The starting design is a 121-residue nanobody that lies against the helices of a DUF1987 domain-containing protein from a Bacteroidales bacterium, making much of its contact through CDR3. Every structure and binding outcome here comes from computation, not experiment.

Target sequence: MNNLFVDATSITPRVEFSKHENIFRIEGKSLPEDVKNFYLPLIQWFDQYKLDPNPTTNLFIDLEYFNTSSSKMILIILNKIRDIQKNGYQVLVIWSYPPHDVEIEESGEEFAELLNIPFQFISKS

Starting nanobody: QVQLVESGGGLVQAGGSLRLSCTASGYIFDFDGWAWYRQAPGKERELVAAIFENGREEYADSVKGRFTISRDNTKNTVSLQMDSLKPEDTAVYYCNAVTFDDDLLDVIDFWGQGTQVTVSS

Here is the predicted structure of the unmutated complex.
Amino acid sequence: MNNLFVDATSITPRVEFSKHENIFRIEGKSLPEDVKNFYLPLIQWFDQYKLDPNPTTNLFIDLEYFNTSSSKMILIILNKIRDIQKNGYQVLVIWSYPPHDVEIEESGEEFAELLNIPFQFISKS
Amino acid sequence: QVQLVESGGGLVQAGGSLRLSCTASGYIFDFDGWAWYRQAPGKERELVAAIFENGREEYADSVKGRFTISRDNTKNTVSLQMDSLKPEDTAVYYCNAVTFDDDLLDVIDFWGQGTQVTVSS
Repeated sequence: MNNLFVDATSITPRVEFSKHENIFRIEGKSLPEDVKNFYLPLIQWFDQYKLDPNPTTNLFIDLEYFNTSSSKMILIILNKIRDIQKNGYQVLVIWSYPPHDVEIEESGEEFAELLNIPFQFISKS
Repeated sequence: QVQLVESGGGLVQAGGSLRLSCTASGYIFDFDGWAWYRQAPGKERELVAAIFENGREEYADSVKGRFTISRDNTKNTVSLQMDSLKPEDTAVYYCNAVTFDDDLLDVIDFWGQGTQVTVSS
């Protein structure tokens, strides 16, 4: 399965998905001008990956900021993680947030409750 | 019900060209993206080219400069012009169309049945 790598910009996050290296990371800022265009490749990558996933999948979400349209796309990706868990594989979402950013932390908590999948919350110092 | 139908596959000698076409019929969506995928025997399906609603195009590194994706929204058609074909381009090529569904919080993928492309040396 091919890797997906996207360089960060000032308005779009860095993305690194590798089945072979067991790396699943989205980090930076998410304010894409065309949110569907940016996130569609990420969603399609996970739709393929979930058909034969690794025994353990740790998804790192390390976003300093994201807008409402990005949050919908992130939720779609997290639903793919939930599908993996439902098929009997181990999953963990590692949700990092800036220190004192209550809104980013609360968004992660809301996703965790909605999806009922395991999260680990990390306040970045 | 949406159906995608591929055409234009076949046998071609190395260095030759083929043009694949895929037409959507049935209940027509305004798709958010179109793509061509290919699958060689014993290999995973891989992205070849994609074109999005905003006109942005993406290509696999192995086909850059040789393949061109295009779409015609008036005919609900996506095409793949394949030039300078190599034996390693031999695969079943699948048309894919995708739309977002806000109610399901997911994408809806539509797939064609595939068309065989064979490049002989």

Numbering runs sequentially along each chain, with no antibody scheme. In CDR3, F100 nestles among the target's K36, L40, I43, M73 and I76, while D106 and D109 lie near the target's D47. In CDR2, F52 rests on the target's L40 and P41.

The first round tries E53S in CDR2, which is predicted to tighten the binder's hold. The glutamate has no lasting contact, whereas serine hydrogen-bonds to the target's N37, including through the backbone. A smaller side chain probably lets the loop settle closer. E53S enters the working design.

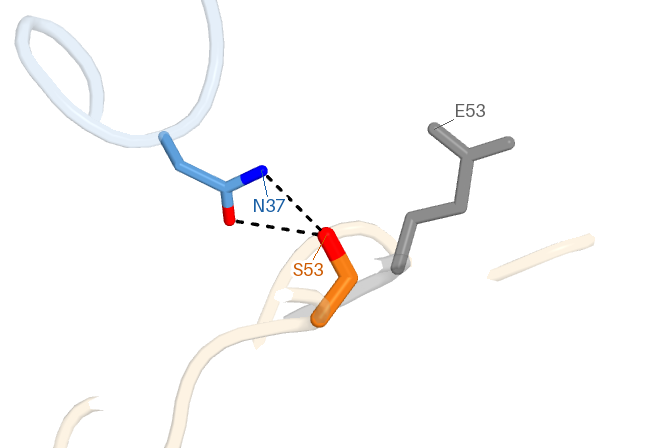
E53S beside the target's N37, with the old side chain in gray, the new one in orange and the target in blue. Each close-up shows one of several predicted models, with close polar atoms joined by dashes; the discussion ignores those that don't recur across predictions.

With V98G in CDR3, one would expect far weaker binding than from the working design. Valine leans on the target's L40, and the glycine variant cannot be placed reliably. Losing the side chain likely leaves a gap and loosens the loop.

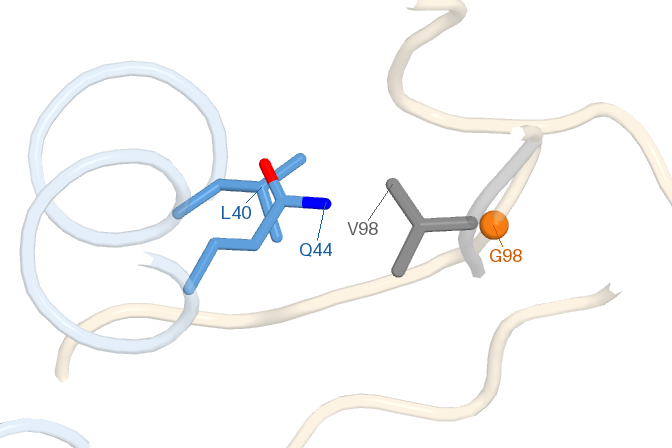
V98G overlaid on the earlier pose, with target residues L40 and Q44.

Carrying D32A/N96Y/D106M, the binder is predicted to attach far less firmly. In the working design, CDR1's D32 grazes the target's K36, N37 and L40, while CDR3's N96 hydrogen-bonds to the target's Q44 and D106 forms a salt bridge with its K80. The variant has no dependable pose, and no single edit can be blamed.

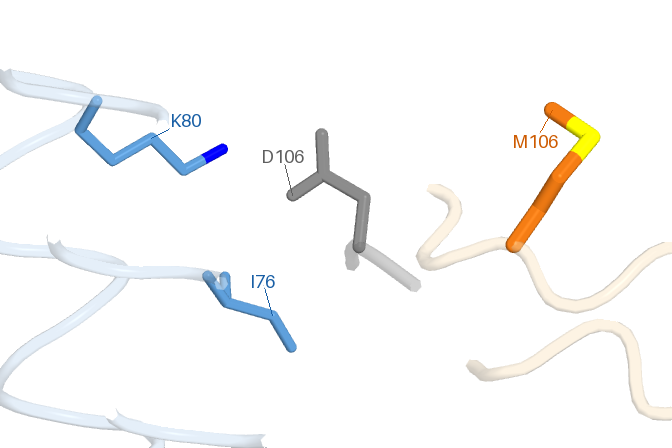
D106M overlaid on the earlier pose, with target residues I76 and K80.

The binder bearing F100V is modelled as sticking far worse. The phenylalanine ring spans a largely hydrophobic patch on the target, from L40 and I43 across to M73 and I76. Valine is probably too short to cover it, and no convincing binding mode emerges.

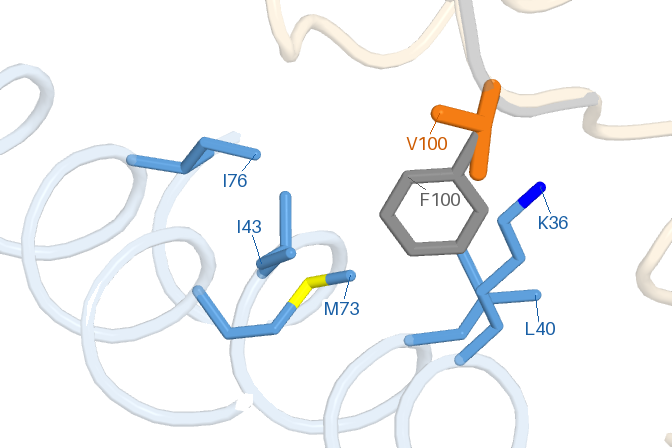
F100V overlaid on the earlier pose, with target residues K36, L40, I43, M73 and I76.

D102W in CDR3 leaves the predicted hold much looser. The aspartate only brushes the target's K36, yet with tryptophan the binder's placement becomes uncertain. So light a contact does not explain the loss.

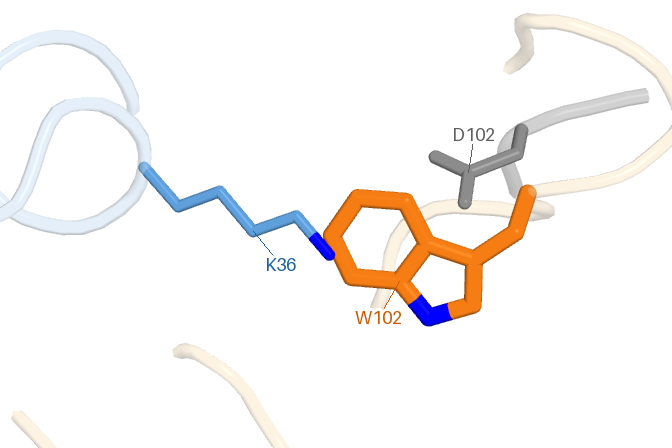
D102W overlaid on the earlier pose, with the target's K36.

One would expect D102G/D106E/D109G to bind far more weakly. These CDR3 edits remove acids near the target's K36 and D47 and lengthen the one paired with its K80. No trustworthy pose results. The glycines may make the loop too floppy, though the effects cannot be separated.

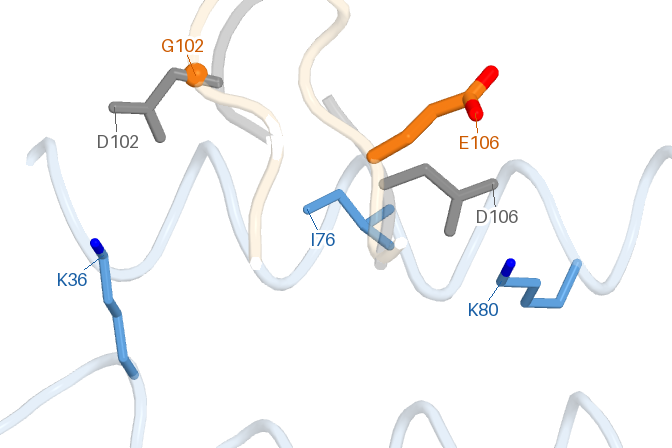
D106E and D102G, with target residues K36, I76 and K80.

With F100M, the computed attachment is far less firm. Methionine is hydrophobic and longer than valine, but this variant also finds no clear seat on the target. The patch around the target's M73 and I76 seems to favor a broad, rigid ring.

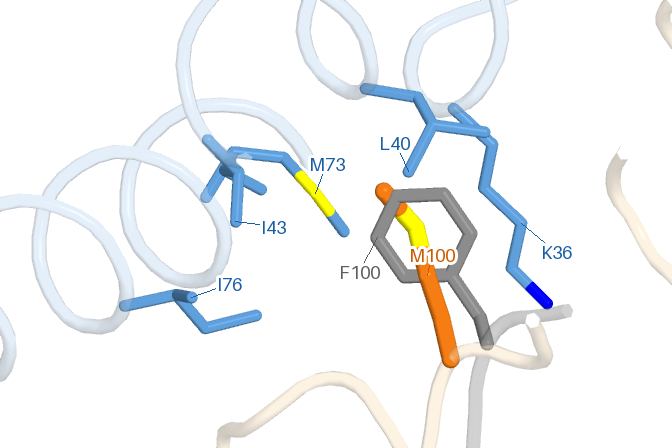
F100M among target residues K36, L40, I43, M73 and I76.

The binder bearing D109N is predicted to stick far better. Aspartate puts a negative charge beside the target's negative D47. Asparagine, similar in size but neutral, hydrogen-bonds to both D47 and nearby Q44, plausibly turning repulsion into attraction. The binder's N96 gives up its bond to Q44, while its V98 and L105 gain packing against the target's Q44 and L75, respectively. D109N joins the working design.

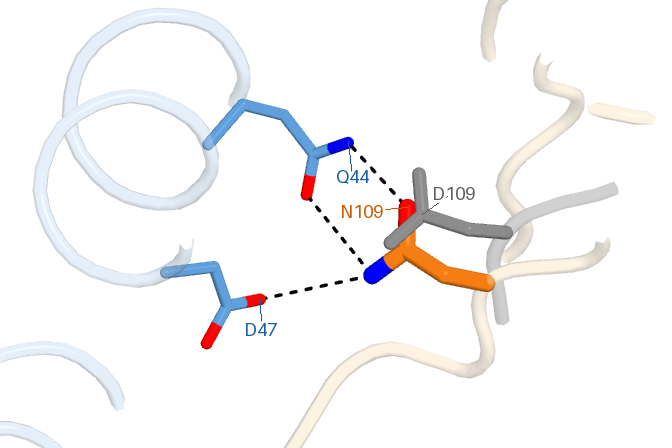
D109N beside target residues Q44 and D47.

N109I greatly loosens the modelled hold. Isoleucine cannot make the hydrogen bonds to the target's Q44 and D47, and merely skims D47. The binder's V98 also loses its packing against Q44. Being neutral is apparently not enough here, and the side chain must be polar too.

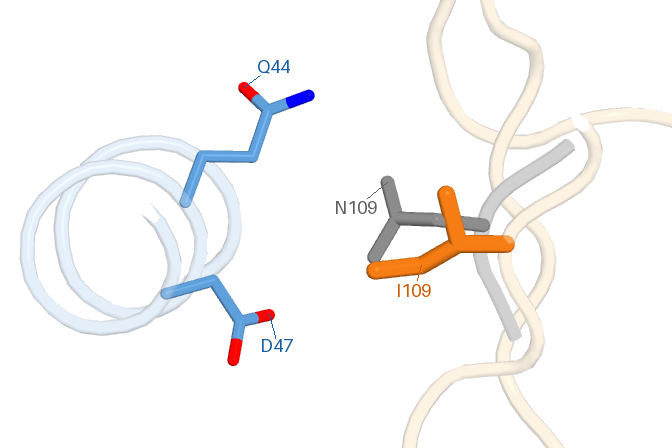
N109I beside target residues Q44 and D47.

G33M/F52W/V98L, one edit in each CDR, is expected to bind much more weakly. Tryptophan still rests on the target's L40 and P41, but leucine keeps Q44 while losing L40, and position 33 shifts its faint contact from L40 to Q44. The binder's D32 gains contacts, including a salt bridge to the target's K36. However, S53 loses a hydrogen bond to the target's N37, and F100 comes away from its I43 and M73. The combined bulk may push the binder out of position.

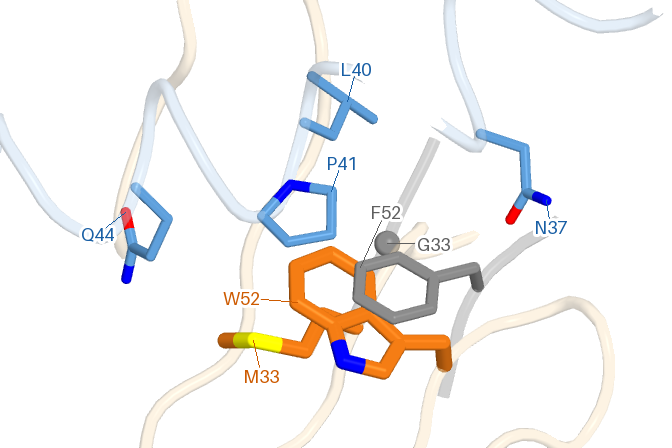
F52W and G33M, with target residues N37, L40, P41 and Q44.

Carrying N96T, the binder is predicted to attach far less firmly. By now N96 only brushes the target's Q44, and threonine makes no persistent contact. Yet the binder's V98 and N109 lose their packing and hydrogen bond with Q44, suggesting that N96 helps position its neighbors.

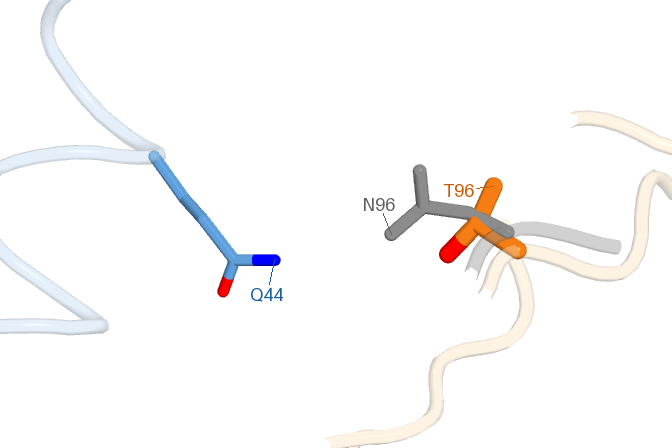
N96T near the target's Q44.

The binder bearing W34L/F52Y/L105V is computed to stick better. Tyrosine covers the target's L40 and P41 as phenylalanine does, and valine keeps CDR3's contact with the target's L75. Position 34 in CDR1 has no stable contact either way. These contacts do not explain the gain, and all three edits enter the working design together.

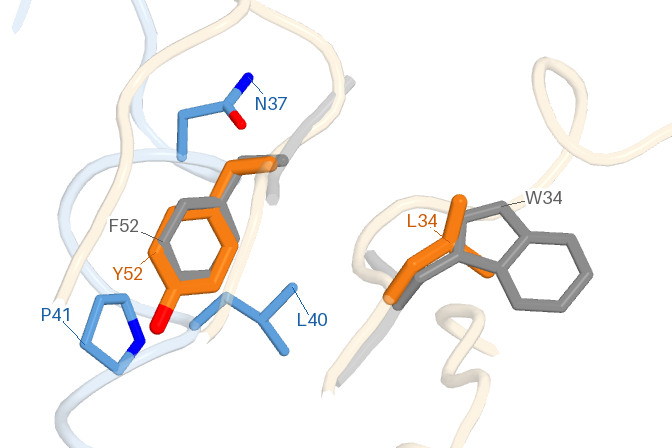
F52Y and W34L, with target residues N37, L40 and P41.

N54H in CDR2 leaves the predicted hold about as it was. Asparagine lies against the target's N37, while histidine touches and hydrogen-bonds to the target's D34. It looks like an even trade, and the working design keeps N54.

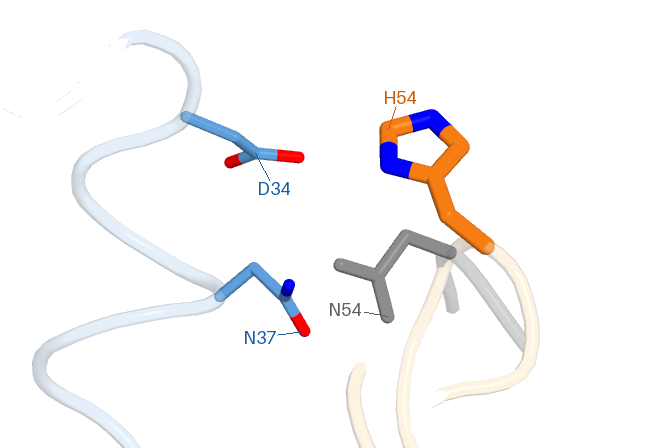
N54H beside target residues D34 and N37.

One would expect Y52K to bind far more weakly. Lysine leaves the target's L40 and P41 for its N37, packing there and bonding to the backbone. The binder's R56 loses its own bond to that backbone, though N96 regains one to the target's Q44. The new polar contacts seem a poor substitute for a ring on a nonpolar surface.

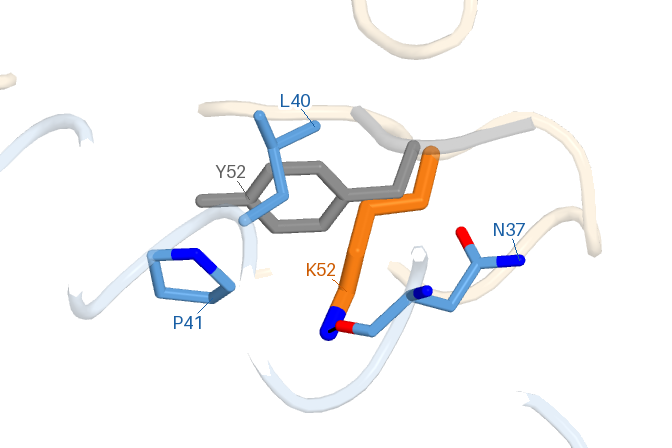
Y52K beside target residues N37, L40 and P41.

With D32Y, the modelled attachment is less firm. Tyrosine packs against the target's K36, where aspartate lightly touches K36, N37 and L40. The binder's D102 also gains a salt bridge to K36, and its V105 reaches the target's I76. These added contacts leave the decline unexplained.

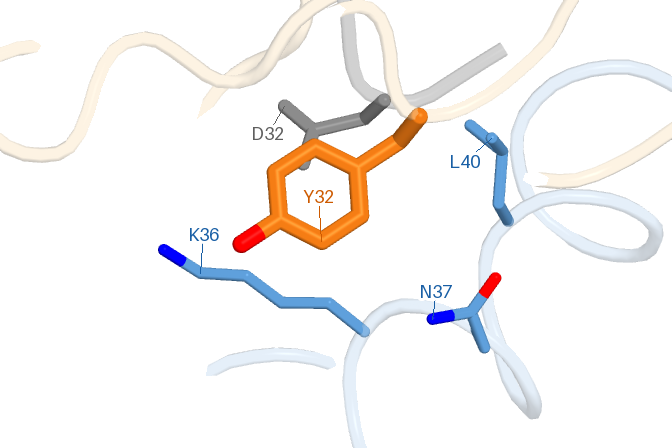
D32Y near target residues K36, N37 and L40.

The binder bearing F100Q is predicted to stick far worse. Glutamine still reaches the target's K36, M73 and I76 and adds a backbone hydrogen bond to K36, but it loses L40 and I43. New contacts from the binder's D32 and D102 do not make up the difference. As with valine and methionine, the missing ring is the likely cause.

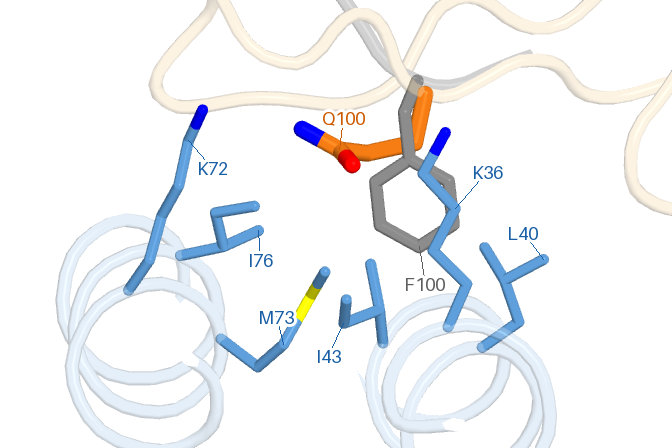
F100Q among target residues K36, L40, I43, K72, M73 and I76.

The best design overall carries W34L/F52Y/E53S/L105V/D109N. It is predicted to bind far better than the starting nanobody, with a confidently modelled interface.

Final sequence: QVQLVESGGGLVQAGGSLRLSCTASGYIFDFDGLAWYRQAPGKERELVAAIYSNGREEYADSVKGRFTISRDNTKNTVSLQMDSLKPEDTAVYYCNAVTFDDDLVDVINFWGQGTQVTVSS

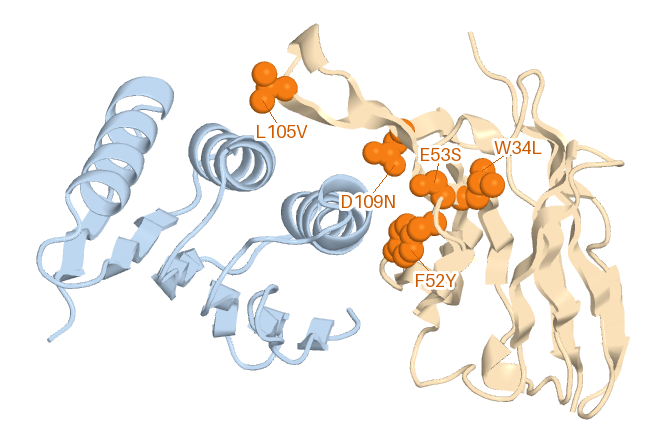
The final complex, with the target in pale blue, the binder in pale orange and the W34L/F52Y/E53S/L105V/D109N side chains as orange spheres.

Against this target, the predictions favor aromatic rings on the nonpolar patches. Binder position 100 does best with phenylalanine, covering the target's L40, I43, M73 and I76, and the smaller, more flexible or polar replacements all fall far short. Position 52 suits tyrosine or phenylalanine over the target's L40 and P41, and valine at 98 adds packing alongside.

Around these patches, the predictions favor small, neutral hydrogen-bonding side chains. That means serine at 53 for the target's N37, asparagine at 109 near its D47, and asparagine at 96 as a likely support. In the final model, N109 retains its bond to the target's Q44, and D106 keeps its salt bridge to the target's K80.

They disfavor an acid or isoleucine at 109, lysine at 52, glycine at 98, and bulky aromatics in place of the binder's D32 or D102. Enlarging positions 33, 52 and 98 together is also predicted to weaken binding, even though it creates new contacts.